Student: The target is a bacterial CoA pyrophosphatase, with this sequence: MIDPVEVRAALARHPSRILDLGALRPAAVLMPLFVKGGEGWVLLTRRTEDLPHHRGEIAFPGGASHDEDGDLEQTALRETEEEMGIRPADVTLLGRLDDIVSVHDYRVTPYVGTIPHPYPFQVNSAEVAEVIQAPLAVLSDPGRWRREDWRHRGRCHPVHFCTVDEHEVWGLTAAILLQFLQRLGRLPV

The starting design is a 90-residue minibinder: MSEAERKYRLMWMLVFILSQELVQQLEAVDEAYGNGEQGRILRREAWIEFLRQAIEALEDMREFAEENGIEDPELERSIERKRKALEELQ

In silico complex, binder last:
Amino acid sequence: MIDPVEVRAALARHPSRILDLGALRPAAVLMPLFVKGGEGWVLLTRRTEDLPHHRGEIAFPGGASHDEDGDLEQTALRETEEEMGIRPADVTLLGRLDDIVSVHDYRVTPYVGTIPHPYPFQVNSAEVAEVIQAPLAVLSDPGRWRREDWRHRGRCHPVHFCTVDEHEVWGLTAAILLQFLQRLGRLPV
Amino acid sequence: MSEAERKYRLMWMLVFILSQELVQQLEAVDEAYGNGEQGRILRREAWIEFLRQAIEALEDMREFAEENGIEDPELERSIERKRKALEELQ
Repeated sequence: MIDPVEVRAALARHPSRILDLGALRPAAVLMPLFVKGGEGWVLLTRRTEDLPHHRGEIAFPGGASHDEDGDLEQTALRETEEEMGIRPADVTLLGRLDDIVSVHDYRVTPYVGTIPHPYPFQVNSAEVAEVIQAPLAVLSDPGRWRREDWRHRGRCHPVHFCTVDEHEVWGLTAAILLQFLQRLGRLPV
Repeated sequence: MSEAERKYRLMWMLVFILSQELVQQLEAVDEAYGNGEQGRILRREAWIEFLRQAIEALEDMREFAEENGIEDPELERSIERKRKALEELQ
């Protein structure tokens, strides 16, 4: 079970900022949460192979900000509607996580919100190849995570991968998930 | 996925790790020094070091991709963006 009050409190604790020296472009994503069978779930997407930046990547809905967006919450909601058909009015925002830097030089602001379940998605097949529904219990299970150590200039950098069904979640998306789980006291790594 | 493609994916992970280390550095500087002159100097230096390391990693990735027939148009765009940012900070 996901308790929205608990989630909202956990998200409010320590929002952080990234000092932007003008090198980063703003973007936002939404982590959609829902209740299914009395349990908490997260919505993810697998991106189509035809996109230039995110071929086949497992990601939250989202994208770059546009000038007409009033703020990054509107960016996250607009992109989520465009990609998934989830109307902004159906999203209850609970808060945000720390900004994160993508390999493509975006400053990504992750928002967390609930959606109804079941939801009549209208998936944009030009951008989304697959809708993935992941139980929080699976994402919280250490057995679903593996670590690979990458060495660079004499330092060891652990990289975490999570297996969800037949998909592998890593990089930016995994980092966002791990921060969320850490704030809930459910860090699996 | 071939062994070459797997290694290429891990090379992108290095760029990601470097960016997360930058974020941690910037947060530490902000905590210790705030928005004063010392803080500004240290944040600029952290950005420059990150960009140099990331460009070096991306250039190694380009060589690897060429040797293994991997095509990734985003690689060249990432190098170009980071070189421009580095030039503007120096």

Where does it sit?

Tutor: Its three helices lie against the target's strands and loops, with helix 1 crossing a largely hydrophobic surface around target I100, V103, V159 and W170. All structures and binding effects here are predicted, not measured.

Student: Take the starting design as the reference. If R43F+K82W were the only difference, would binding remain the same?

Tutor: Yes, it is predicted to stay about the same, so the reference stands. In helix 2, F43 gives up a faint contact with target L21. In helix 3, W82 trades lysine's salt bridge to target D105 and hydrogen bond to the V103 backbone for packing against target L24, V101 and D105. The binder shifts, and gains may offset losses.

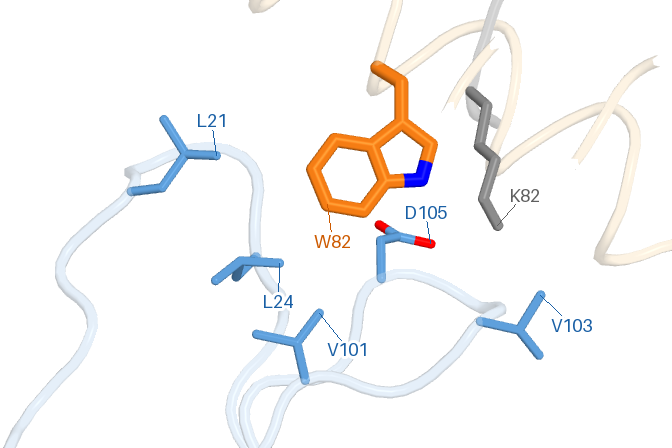
K82W near target L24, V101, V103 and D105, with the old side chain gray, the new one orange and target residues blue. In every panel, a dashed line is a polar contact in that particular model; the text counts only contacts that most of the models share.

Student: How would you categorise M13N+I17L: affinity-enhancing, affinity-reducing or affinity-neutral?

Tutor: Affinity-neutral in the prediction, and the mutant is set aside. In helix 1, N13 keeps methionine's contacts with target V159 and W170 but loses G171, while L17 keeps target H157 but loses V159. The remaining packing seems sufficient.

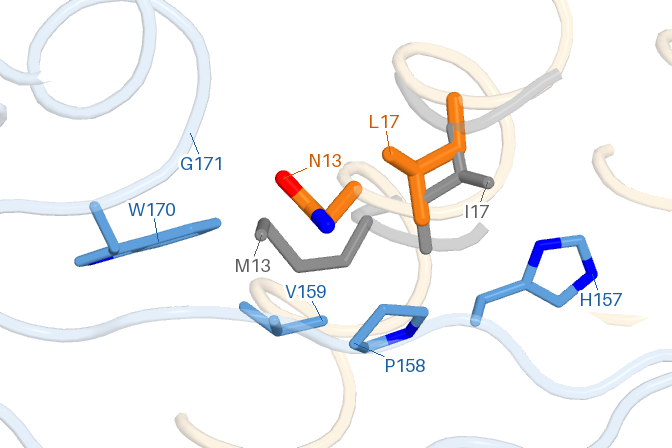
M13N+I17L beside target H157, V159, W170 and G171.

Student: Does V15H+K82H do anything to binding at all?

Tutor: Yes, it weakens predicted binding. Binder V15 rests against target V103, whereas histidine only grazes V101 and S102. Binder H82 hydrogen-bonds to target D105 but lacks lysine's salt bridge and its bond to the V103 backbone. Either loss could be responsible.

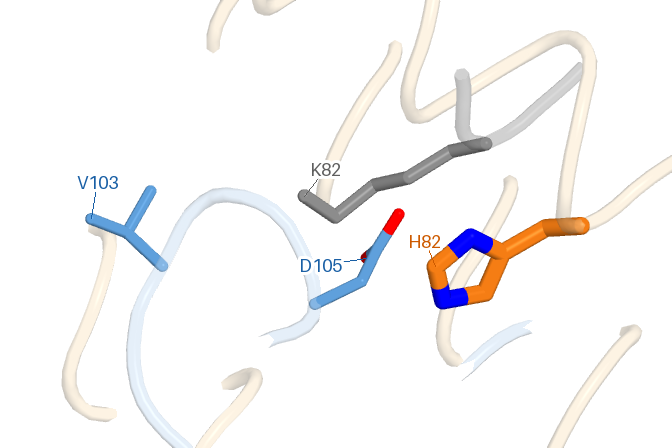
K82H with target V103 and D105.

Student: With only E56R+K82F changed, would binding stay the same?

Tutor: No, it is predicted to increase, and this mutant becomes the reference. F82 exchanges lysine's polar bonds for packing against target L24, V101 and D105. In helix 2, R56 makes fuller contact with target R153 than glutamate does, despite the like charges. A phenyl ring plausibly suits the partly hydrophobic patch, but tryptophan reaches the same residues without a gain, and neither substitution is isolated.

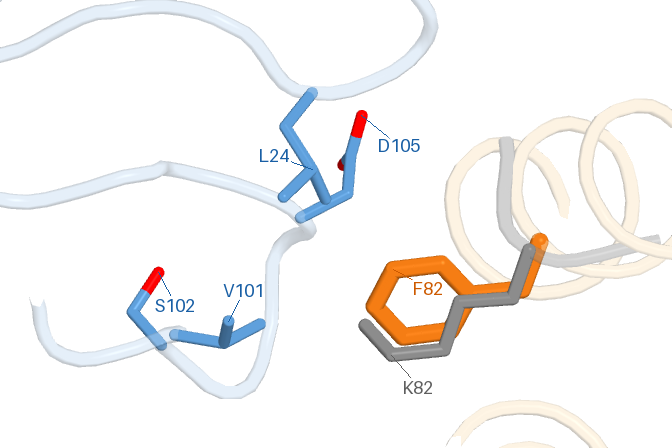
K82F among target L24, V101, S102 and D105, with the old binder laid onto the new pose.

Student: Is R6K+L26M affinity-enhancing, affinity-reducing or affinity-neutral?

Tutor: Affinity-reducing, as modelled. In helix 1, R6 lies near target R146, while K6 has no lasting contact. M26 touches target R17 just as leucine does. Binder V23 loses target D98, but the contacts offer no clear explanation.

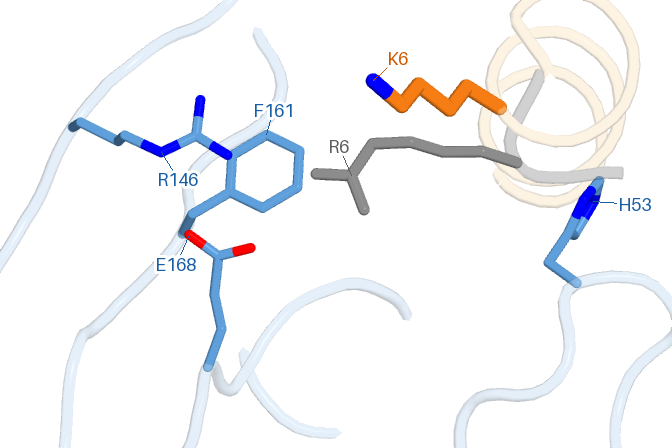
R6K with target H53, R146, F161 and E168.

Student: Does W47R affect binding at all?

Tutor: Yes, it strengthens computed binding and joins the reference. In helix 2, tryptophan lies against target L19 and L21. Arginine keeps the L21 contact and hydrogen-bonds to the target's D20 backbone, while binder F16 gains a backbone hydrogen bond with target V101. A flexible side chain with a charged tip may suit this loop better than a bulky ring.

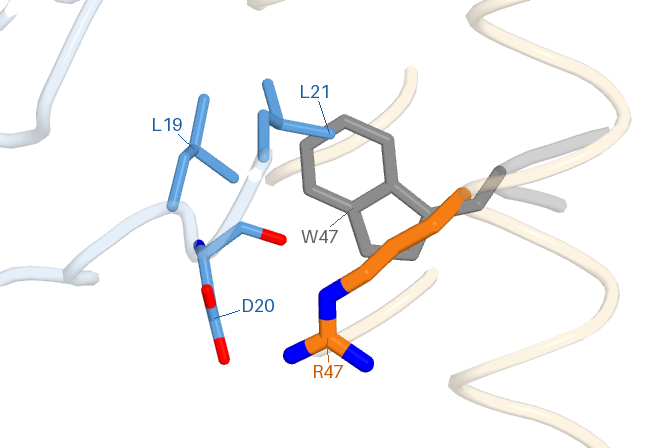
W47R beside target L19, D20 and L21.

Student: If V23L+L26V were the only difference, would binding hold steady?

Tutor: No, it is expected to decrease. In helix 1, L23 keeps target R17 and D98 but loses L19. V26 loses both leucine's packing and its backbone hydrogen bond with target R17, perhaps because valine is too short to hold that arginine in place.

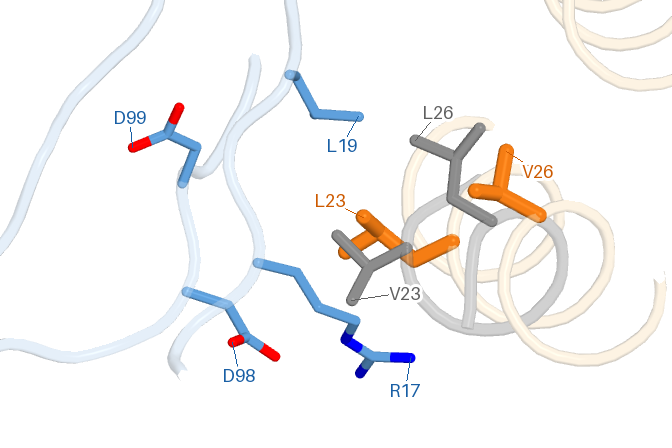
V23L+L26V near target R17, L19, D98 and D99.

Student: Which category fits L10E+M13V?

Tutor: Strongly affinity-reducing, by prediction. Binder L10 only brushes the target, whereas E10 lies against target W150. V13 keeps target V159 and W170 but swaps G171 for W150. The binder moves, and its R6 loses a salt bridge with target E148. A carboxylate may fit this aromatic surface poorly, or branched valine may disturb the helix.

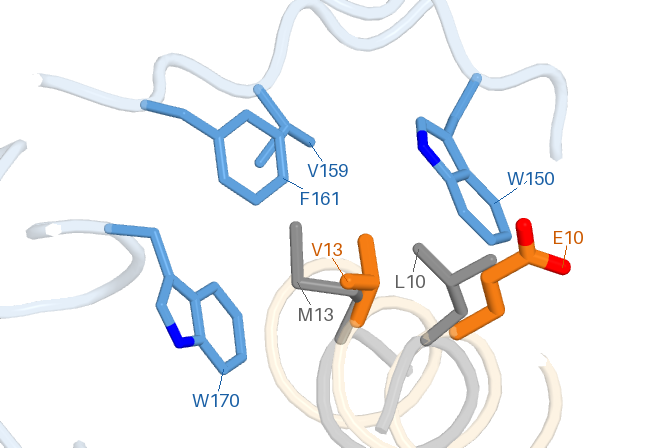
L10E+M13V among target W150, V159, F161 and W170, with the old binder laid onto the new pose.

Student: Does L51F+A85E do anything to binding?

Tutor: Yes, it weakens modelled binding. In helix 2, F51 keeps leucine's contact with target L21. In helix 3, E85 turns alanine's faint contacts with target L21 and A23 into packing, and hydrogen-bonds to the G22 and A23 backbone. However, binder F16 loses its backbone bond with target V101, so losses elsewhere may outweigh local gains.

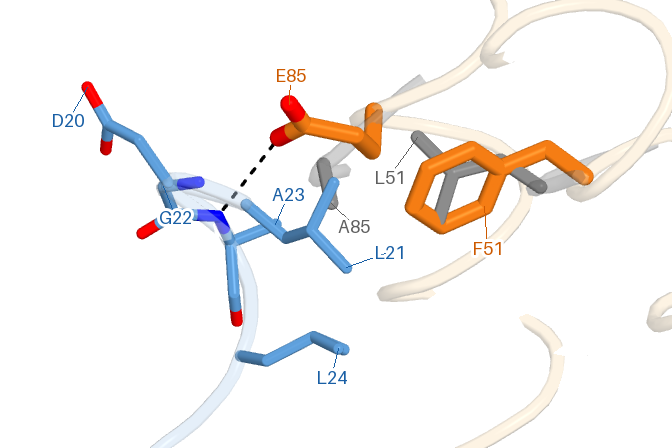
L51F+A85E beside target L21, G22 and A23.

Student: Would binding be unchanged with R6A+E74L?

Tutor: No, it is predicted to fall sharply. A6 cannot make arginine's salt bridge to target E148. In helix 3, L74 settles against target H104, which glutamate only skims, while binder V15 loses target V101 and V103. Both mutants replacing R6 fare worse, suggesting that arginine matters, though each carries another substitution.

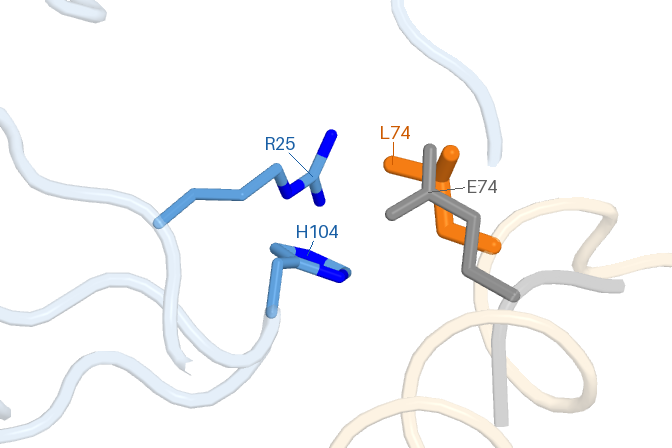
E74L with target R25 and H104.

Student: How would you classify S19G+L26I?

Tutor: As strongly affinity-reducing in the prediction. G19 lacks the hydroxyl with which serine can hydrogen-bond to the target's V101 backbone, and glycine may also loosen helix 1. I26 leaves target R17 for L19 and L21 as the binder repositions. The two effects cannot be separated.

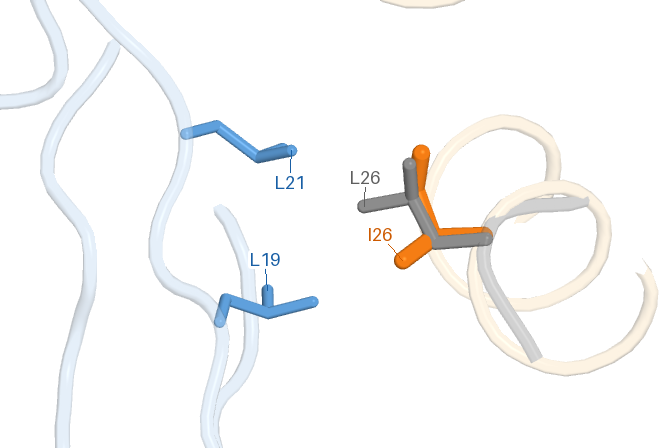
L26I near target L19 and L21, with the old binder laid onto the new pose.

Student: Does R9M+F16R change binding at all?

Tutor: Yes, it greatly weakens predicted binding. M9 retains arginine's contact with target W170. R16 keeps phenylalanine's contacts with target I100, G171 and A175, but loses L172 and the backbone bond with V101. Placing a charge in this hydrophobic patch is a likely cost, though R9M may contribute.

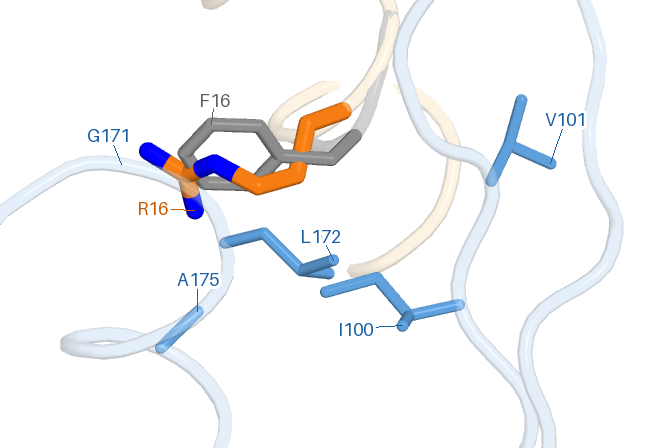
F16R among target I100, V101, G171, L172 and A175.

Student: If M13N+F16L were the only difference, would binding remain the same?

Tutor: No, it is computed to increase, making this mutant the reference. N13 again keeps target V159 and W170 without G171. L16 gives up target A175 but preserves I100, G171, L172 and the V101 backbone bond, while binder W12 gains target H53. Leucine may fit more comfortably while staying hydrophobic, but the gain belongs to the pair.

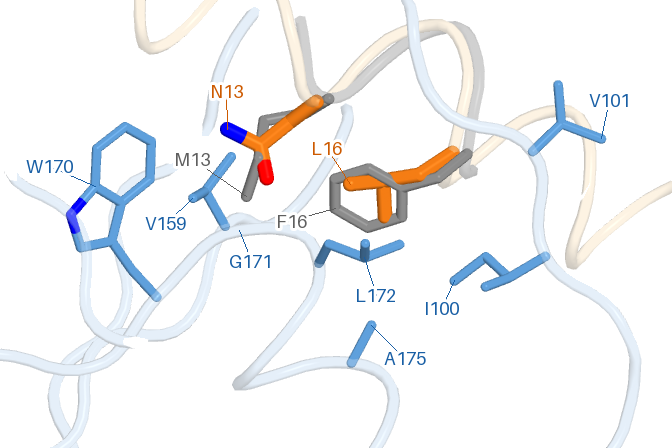
M13N+F16L with target I100, V101, V159, W170 and L172.

Student: Is R77T+E88I enhancing, reducing or neutral?

Tutor: Predicted to be affinity-neutral, so the reference stays. In helix 3, T77 removes a positive charge near target R25 and makes no stable contact. I88 replaces a hydrogen bond to the target's A23 backbone with packing against G22 and A23, apparently an even trade overall.

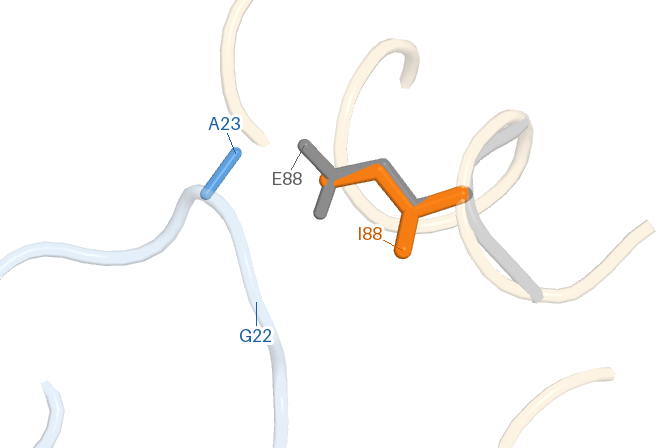
E88I beside target G22 and A23.

Student: Does I17D+R47K do anything to binding?

Tutor: Not really, it is modelled as neutral and isn't kept. D17 retains isoleucine's contact with target H157 and adds a hydrogen bond to it. K47 touches target L21, as arginine does. In this reference R47 no longer bonds to target D20, so that bond seems dispensable.

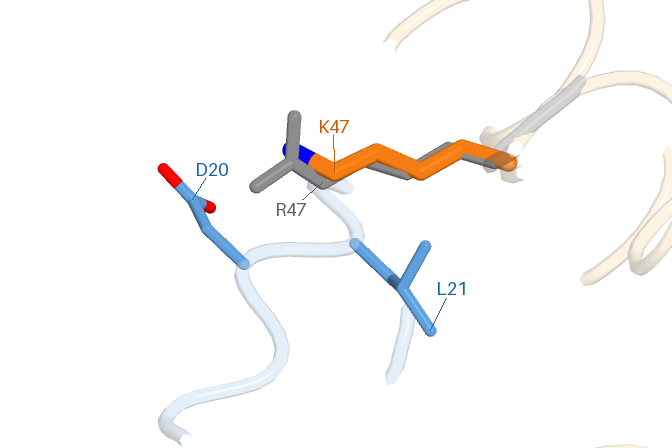
R47K with target D20 and L21.

Student: Would binding stay the same with V23T+E74Q?

Tutor: Yes, predicted binding is about the same, and the reference stands. T23 keeps target R17 and D98 but loses L19. Q74 gives up glutamate's hydrogen bond to target H53 and rests against H104. Both resemble the old residues in size, which may explain the tolerance.

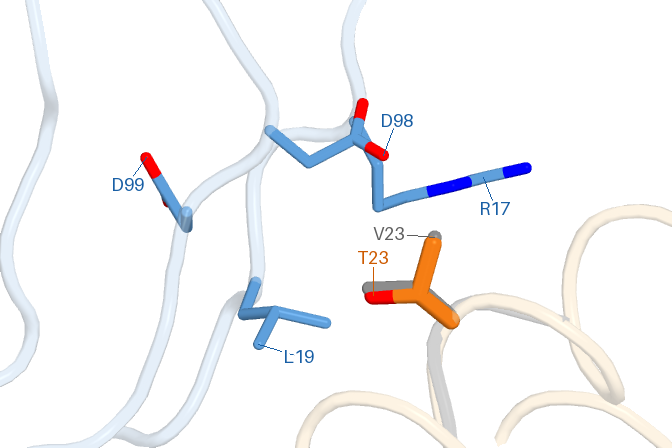
V23T near target R17, L19, D98 and D99.

Student: Which design is best overall?

Tutor: The one carrying M13N+F16L+W47R+E56R+K82F, predicted to bind far better than the start: MSEAERKYRLMWNLVLILSQELVQQLEAVDEAYGNGEQGRILRREARIEFLRQAIRALEDMREFAEENGIEDPELERSIERFRKALEELQ

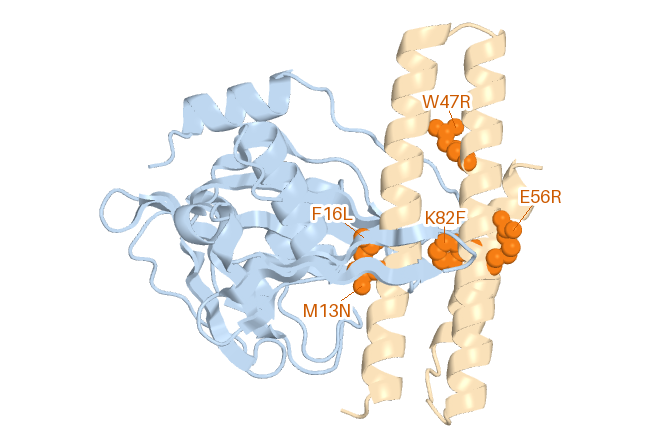
The final complex, with the target pale blue, the binder pale orange and side chains that differ from the start as orange spheres.

Student: What does this target want from a binder?

Tutor: The predictions favor a hydrophobic centre on helix 1, with L16 against target I100 and L172, and V15 against target V101 and V103. Nearby, binder S19 bonds to the target's V101 backbone. Toward the helix ends, they favor R6 pairing with target E148 and L26 against target R17. On the other helices, they favor arginine or lysine at position 47 beside target L21, and F82 against target L24 and V101. Binder positions 13, 17 and 23 tolerate some polar side chains.

They disfavor mutants that put a charge at binder position 10 or 16, histidine at 15 or glycine at 19, or that replace R6 or L26. Those warnings all come from paired substitutions, so each is an inference. Extra contacts at the rim can also come with weaker predicted binding, so check that helix 1 stays seated.